Target, a Fic family protein from Lactococcus: MLKAIQFASKQEKLSVEIFKEINAQMDSGKLGQPEYPVRLRQNVEISVGDYISPVTVTEAMVQREIDSVVHTDIASGWELYAKLAKLQAFDNGNKRTALIAANLLTGALNKSINKYLIIPTDFRRSQFDTSLIYYYVAYEWDDHLPWDDHLPNVEESLQLFGKFVTEISLSQK

Starting design, an 81-residue minibinder: SIIEEFKKEIEKNVKVSKKTEARILILMADPDEDEYEEVEKYTKEMLDFVEKQLKKHPDNEYLKKLREIFKEQLEYIKKKR

Backbone model:
Amino acid sequence: MLKAIQFASKQEKLSVEIFKEINAQMDSGKLGQPEYPVRLRQNVEISVGDYISPVTVTEAMVQREIDSVVHTDIASGWELYAKLAKLQAFDNGNKRTALIAANLLTGALNKSINKYLIIPTDFRRSQFDTSLIYYYVAYEWDDHLPWDDHLPNVEESLQLFGKFVTEISLSQK
Amino acid sequence: SIIEEFKKEIEKNVKVSKKTEARILILMADPDEDEYEEVEKYTKEMLDFVEKQLKKHPDNEYLKKLREIFKEQLEYIKKKR
Repeated sequence: MLKAIQFASKQEKLSVEIFKEINAQMDSGKLGQPEYPVRLRQNVEISVGDYISPVTVTEAMVQREIDSVVHTDIASGWELYAKLAKLQAFDNGNKRTALIAANLLTGALNKSINKYLIIPTDFRRSQFDTSLIYYYVAYEWDDHLPWDDHLPNVEESLQLFGKFVTEISLSQK
Repeated sequence: SIIEEFKKEIEKNVKVSKKTEARILILMADPDEDEYEEVEKYTKEMLDFVEKQLKKHPDNEYLKKLREIFKEQLEYIKKKR
């Protein structure tokens, strides 16, 4: 993790190539070195609670999520975090890679801007995890849950996550 | 390294830049099982350093805040192990 943060801190702009390298630098925790070329997950699903990830993640899928977040404020940083974490682009370290990437987006790592994103370590961690999982399991507009039409869709769940984590960020400042 | 920059800025200014603060807080964020030992090591190193600095600056509120953050993080990691 130390090497991944050091790498990200030297970058000017997030890209799919930088996102892949951040994750590669996280795998150097033991005596091993990053394995190159960095590969996105292929033909293997990941489960997080009831969420099932895409079976394969392409560079185009990652770049699409990066491009979908235009602004660099704290709310946009958390939006990018949630989108990249949900994608499960790697075999391991998906949330931590997404956190570093989001803090590069806001300028917190490289520009001394007070826009850093941190995950709570107190009693609010359970609420953070729950809010994120609700975004992961949310369906598109027409959803596939015929017995419960009142569940938040993908956009609503992302907004609820962003609202909650913004409240946490204010209490930490 | 990020940790050496943290120590250097504290020794010089008794505070750190916003990017140094962000880097340190993110370093400790959400460790996986294979990272608990490494993150614990970094957090103890930074806590020990902050406690030494508090001997020099016993009333400094920023150092007291950092001490509490690092103590809470160590307790969190111990619960996860």

All structures and binding effects here, however plausible, were computed rather than measured.

## Candidate 1

The edit p.Ala29Ser changed a loop residue after binder helix 2 that only grazed target Met1 and Leu99. It was predicted to raise affinity over the starting design and became the current lead. Ser29 packed on target Ile118, hydrogen-bonded to the backbone of Ile119, and reached Arg96 through its own backbone. Its small hydroxyl probably anchored the loop, outweighing the lost contacts of binder Lys18 with target Asn114 and binder Glu21 with target Tyr116.

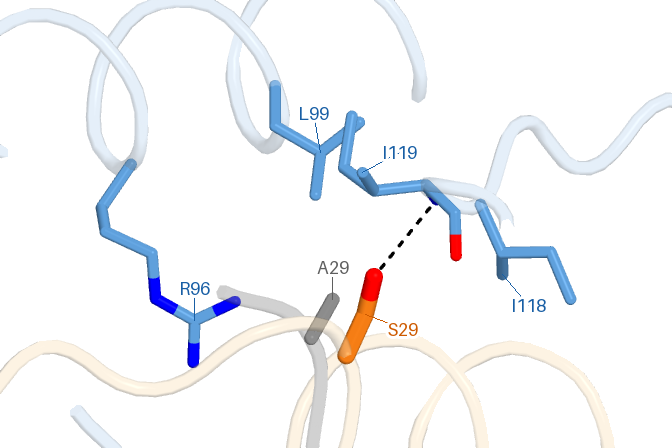
The p.Ala29Ser site, with the old side chain gray, the new one orange, and target Arg96, Leu99, Ile118 and Ile119 blue. Each close-up shows one of several predicted models, with close polar atoms joined by dashes; the text follows the consensus of the predictions, so the two can differ.

## Candidate 2

In p.Ser29Ala+p.Pro31Val+p.Asp32Asn, the serine reverted, along with changes to loop residues Pro31 and Asp32, which both brushed target Arg96. The variant behaved in the model as a severely compromised binder relative to the current lead. Ala29 still touched target Ile118 but made no hydrogen bonds, Val31 had no lasting contact, and Asn32 rested on target Arg96. Losing the hydroxyl, proline's rigidity or the charge could each have contributed.

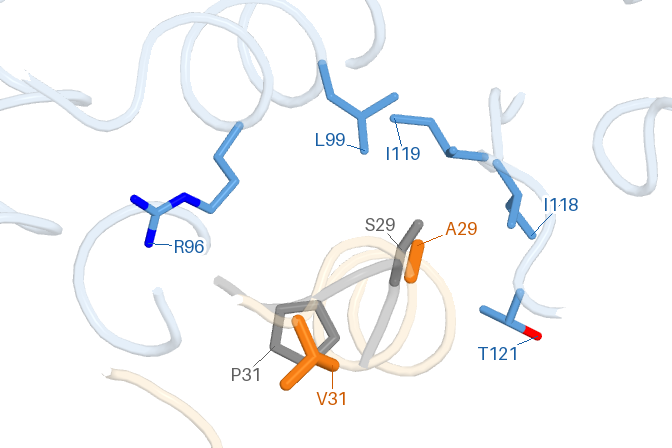
The edits p.Ser29Ala+p.Pro31Val, near target Arg96, Ile118 and Ile119.

## Candidate 3

The edit p.Arg23Lys replaced a helix 2 arginine that lay against target Ile5 and hydrogen-bonded to Ser9 and the backbone of Leu109. Versus the current lead, this was predicted to be a much weaker binder. Lys23 kept only the Ile5 contact, and binder Ile2 lost its backbone hydrogen bond to target Gln6. Positive charge alone apparently could not replace arginine's branched guanidinium group, which can bridge separate acceptors.

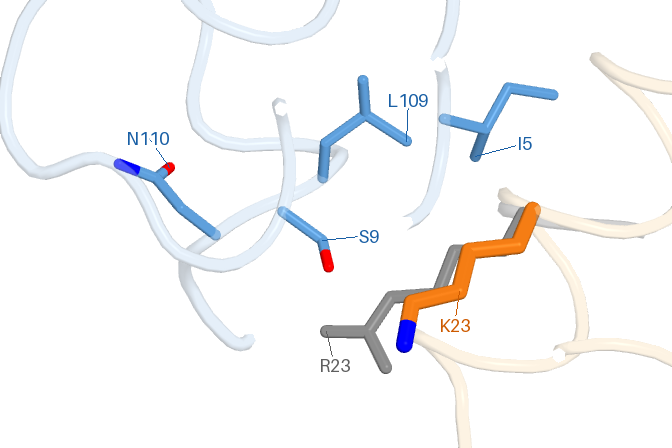
The p.Arg23Lys site, with target Ile5, Ser9, Leu109 and Asn110.

## Candidate 4

Loop residue Asp30, changed by p.Asp30Leu, had packed on target Ile119 and formed a salt bridge with Arg125. The edit appeared in the model to impair binding and was dropped. Leu30 made only a backbone hydrogen bond to target Arg125. Binder Pro31 gained contacts with target Lys95, Arg96 and Arg125, while binder Ser29 left target Ile118. The rearranged loop probably could not compensate for the missing charge pair.

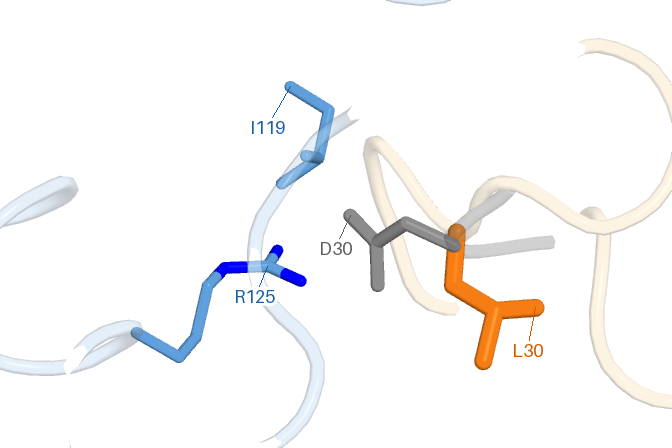
The p.Asp30Leu site, with target Ile119 and Arg125.

## Candidate 5

Next evaluated was p.Asp30Asn, which swapped the same partner of target Ile119 and Arg125 for a neutral residue of similar shape. This candidate was predicted to bind more weakly than the current lead. Asn30 merely skimmed target Arg96 and Arg125, and binder Lys18 and Tyr42 also lost contacts. Shape without charge seemed insufficient beside these arginines.

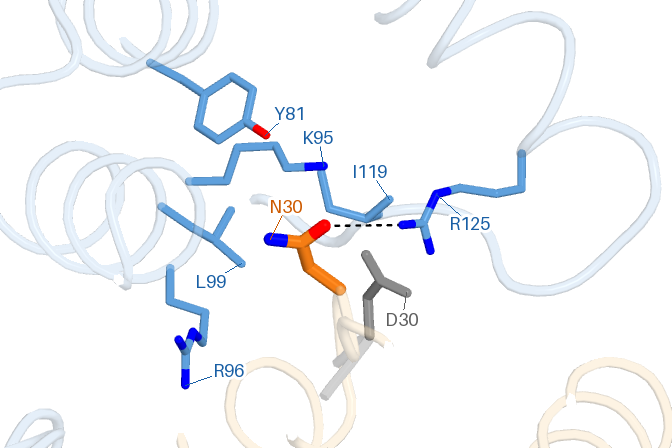
The p.Asp30Asn site, with target residues including Arg96, Ile119 and Arg125.

## Candidate 6

The edit p.Asp30Glu kept the charge that paired with target Arg125 but lengthened the side chain that lay on Ile119. Following it, the target was expected to be bound far worse than by the current lead. Glu30 retained the salt bridge but not the Ile119 contact. Binder Ile2 and Arg23 lost hydrogen bonds to target Gln6 and Leu109, respectively. The extra methylene may have displaced the binder, suggesting that this site needed aspartate's short reach as well as its charge.

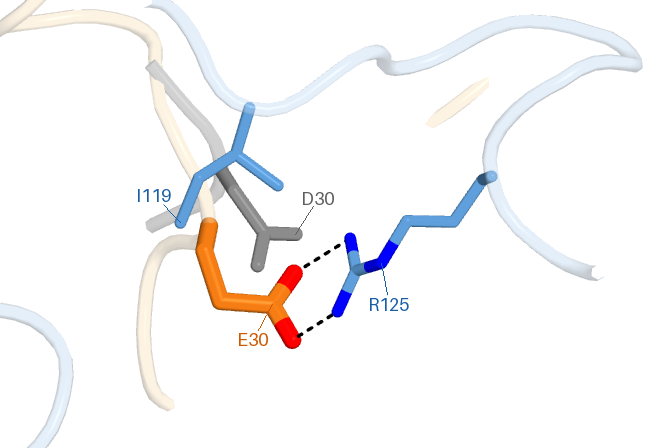
The p.Asp30Glu site, with target Ile119 and Arg125.

## Candidate 7

The combination p.Ser1Pro+p.Glu21Ala+p.Glu35Ala altered the binder's N-terminus, helix 2 and loop. Ser1 had lightly touched target Gln6, as Glu21 had target Tyr116, while Glu35 packed on target Met1 and Arg96 and formed a salt bridge with the latter. With these edits, predicted affinity fell steeply below that of the current lead. The model could not place the binder reliably, and no individual edit could be blamed.

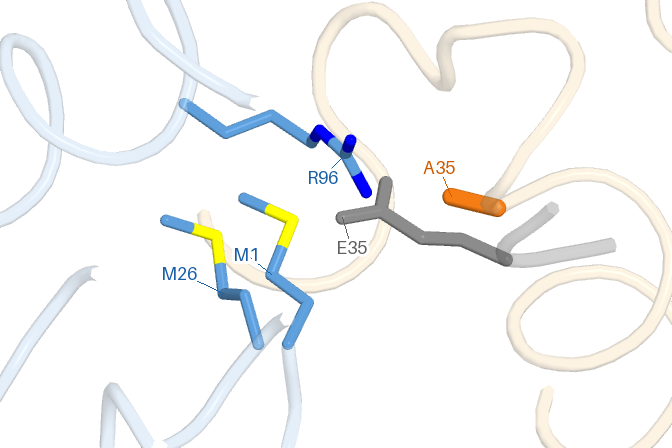
The p.Glu35Ala site, with target Met1, Met26 and Arg96.

## Candidate 8

The edit p.Glu35Val put a small, branched hydrocarbon in place of the loop glutamate that touched target Met1 and paired with Arg96. The variant behaved computationally as an improved binder and became the current lead. Val35 packed on target Arg96 without a salt bridge. Valine may have suited the arginine's aliphatic stem while easing repulsion in an acidic loop. The result suggested that losing this salt bridge did not alone explain candidate 7.

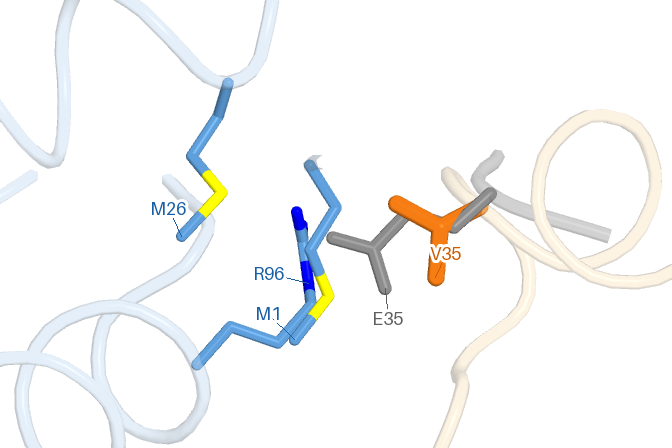
The p.Glu35Val site, with target Met1, Met26 and Arg96.

## Candidate 9

In helix 1, p.Ile2Ala shortened a residue that nestled against target Leu2, Ile5 and Gln6 and hydrogen-bonded to Gln6 through its backbone. Versus the current lead, the model made this much the weaker binder. Ala2 retained only a faint contact with target Leu2. A methyl group was probably too small to cover this largely hydrophobic face of the target's first helix.

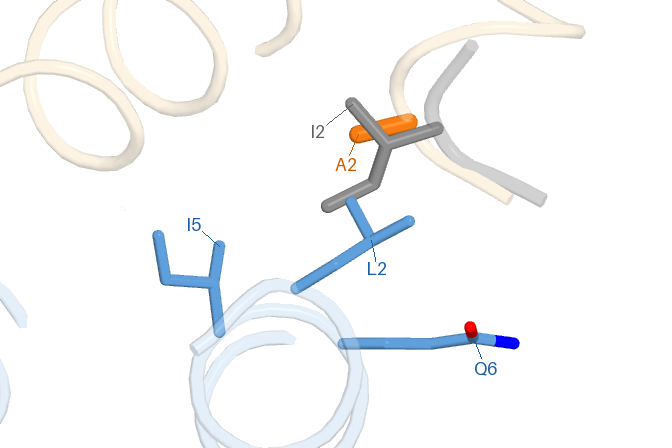
The p.Ile2Ala site, with target Leu2, Ile5 and Gln6.

## Candidate 10

The edit p.Leu25Asp introduced an acid into helix 2, where leucine had rested on target Tyr116. It was predicted to impair binding severely, and the current lead stood. No dependable bound structure emerged. A carboxylate would likely be costly to bury against an aromatic ring, and aspartate also supports helices less well than leucine.

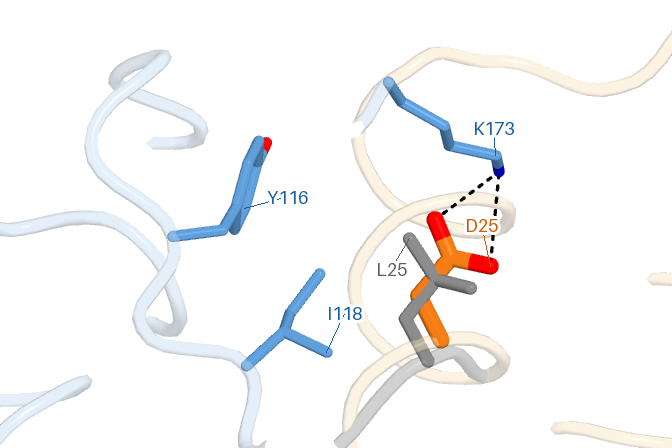
The p.Leu25Asp site, with target Tyr116, Ile118 and Lys173.

## Candidate 11

The edit p.Ile69His was evaluated at a helix 4 position with no persistent target contact. The candidate was computed to bind more weakly than the current lead. His69 did not engage the target either, so the contacts offered no explanation. The more polar ring might have disturbed the binder's own packing.

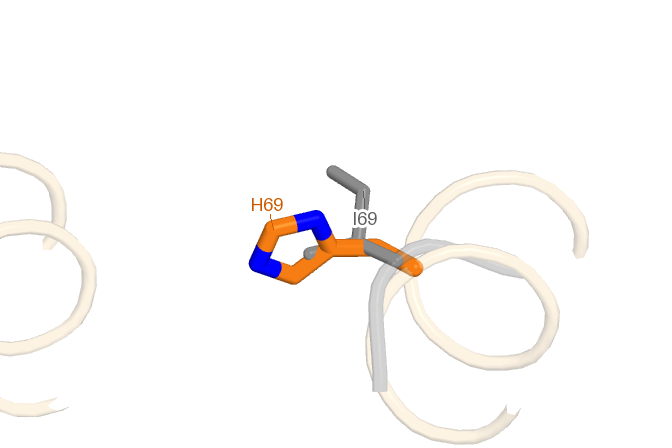
The p.Ile69His site, with no target residue close enough to draw.

## Candidate 12

The combination p.Asp30Leu+p.Asp32Leu+p.Tyr76Glu changed the loop and helix 4. In the current lead, Asp30 and Asp32 formed salt bridges with target Arg125 and Arg96, respectively, while Tyr76 packed on target Thr121 and hydrogen-bonded to Arg125. Following these edits, predicted binding was far worse, and the binder's placement was uncertain. Stripping away the arginines' partners together was a plausible cause, though only p.Asp30Leu had been tested alone.

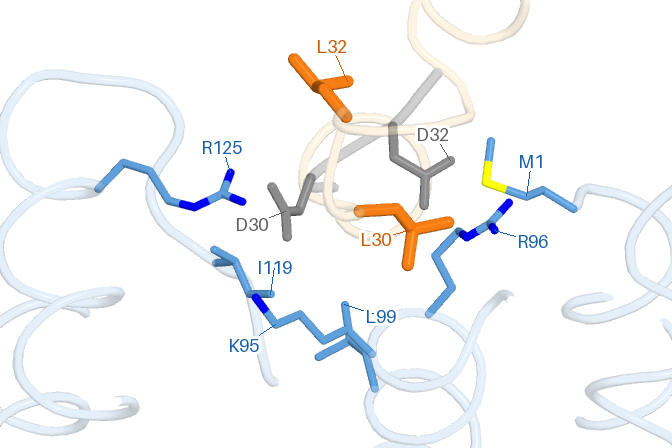
The edits p.Asp30Leu+p.Asp32Leu, with target residues including Arg96, Ile119 and Arg125.

## Candidate 13

In p.Ile26Val+p.Asp30Leu+p.Tyr42Asp, the leucine again replaced the partner of target Ile119 and Arg125. Ile26 in helix 2 had touched target Ile5, Asn103 and Leu109, and Tyr42 in helix 3 had touched target Leu2. Carrying these edits, the binder was expected to lose affinity relative to the current lead. Val26 kept isoleucine's partners, but Asp42 made no stable contact, Leu30 offered only a backbone hydrogen bond to target Arg125, and binder Ser29 let go of target Ile118 and Ile119. The loss was consistent with candidate 4, leaving the other edits' shares unresolved.

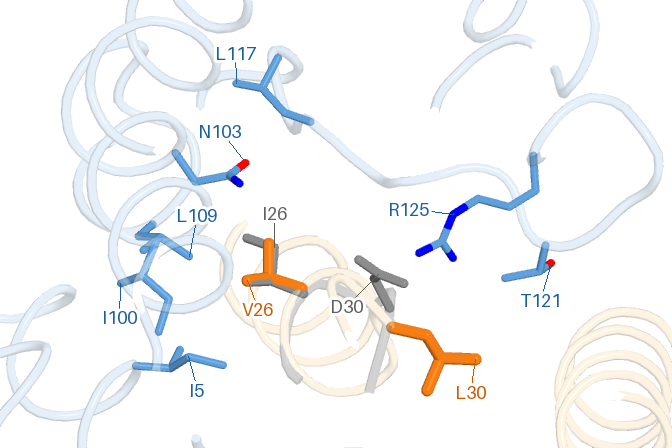
The edits p.Ile26Val+p.Asp30Leu, with target residues including Ile5, Asn103, Leu109 and Arg125.

## Candidate 14

The combination p.Lys18Thr+p.Ile26Val+p.Tyr62Asp altered helices 2 and 4. Lys18 had touched target Ser112, Ile26 had lain against target Ile5, Asn103 and Leu109, and Tyr62 had no regular target partner. The variant behaved in the model as an improved binder and became the current lead. Thr18 contacted target Ser112 and Asn114, Val26 traded target Leu109 for Leu99, and Asp62 stayed off the interface. The shorter, branched side chains may have seated helix 2 more snugly, but no edit could be credited separately.

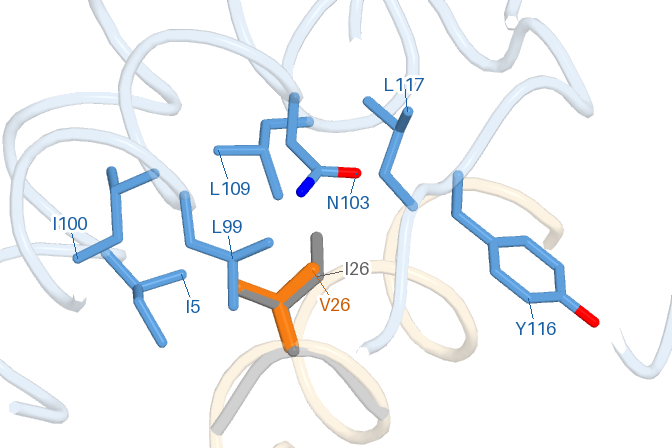
The p.Ile26Val site, with target residues including Ile5, Leu99, Asn103 and Leu109.

## Candidate 15

The edit p.Glu33Met replaced a loop acid that had no sustained target contact. Versus the current lead, the variant was predicted to be a far weaker binder. Met33 found no partner either, while binder Ile2 lost its backbone hydrogen bond to target Gln6 and binder Glu38 stopped packing on target Met1. The contacts did not account well for so large a drop, though a change in loop shape was possible.

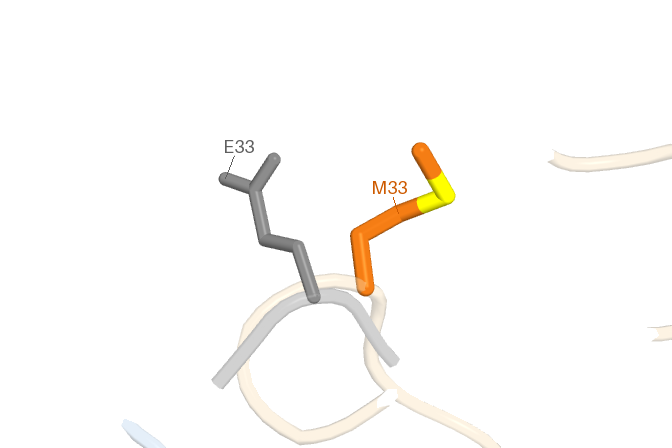
The p.Glu33Met site, with no target residue near enough to show.

## Final design and target preferences

Candidate 14 was the best overall, carrying p.Lys18Thr+p.Ile26Val+p.Ala29Ser+p.Glu35Val+p.Tyr62Asp. Its interface was modelled with confidence, and its predicted binding far exceeded that of the starting design.

Final sequence: SIIEEFKKEIEKNVKVSTKTEARILVLMSDPDEDVYEEVEKYTKEMLDFVEKQLKKHPDNEDLKKLREIFKEQLEYIKKKR

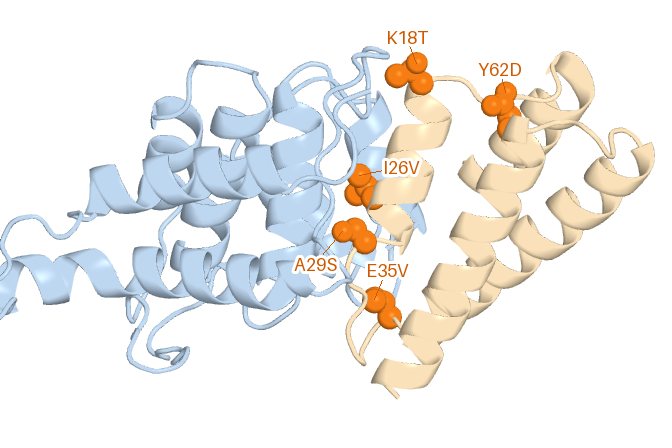
The whole final complex, with the target pale blue, the binder pale orange, and side chains that differ from the start as orange spheres.

The predictions favored hydrophobic cover for the target's first helix, around Met1, Leu2 and Ile5. Binder Ile2 supplied important bulk there, alongside Val26, Leu27 and Tyr42. Along binder helix 2, they favored arginine at 23 to bridge target Ser9 and the Leu109 backbone, and a nonpolar residue at 25 against target Tyr116. Thr18 and Val26 were supported only as part of a combination with Asp62.

In the binder's loop, the predictions favored a small hydroxyl at 29 for the backbone of target Ile119, and specifically aspartate at 30 for target Arg125. Target Arg96 was met by salt bridges from binder Asp32 and Asp34 and by packing from position 35, where valine was preferred to glutamate.

The predictions argued against shrinking binder Ile2, substituting lysine at 23, placing an acid at 25, and neutralizing or lengthening Asp30. They also disfavored methionine at 33 and histidine at 69, so positions without target contacts could not be assumed free to change.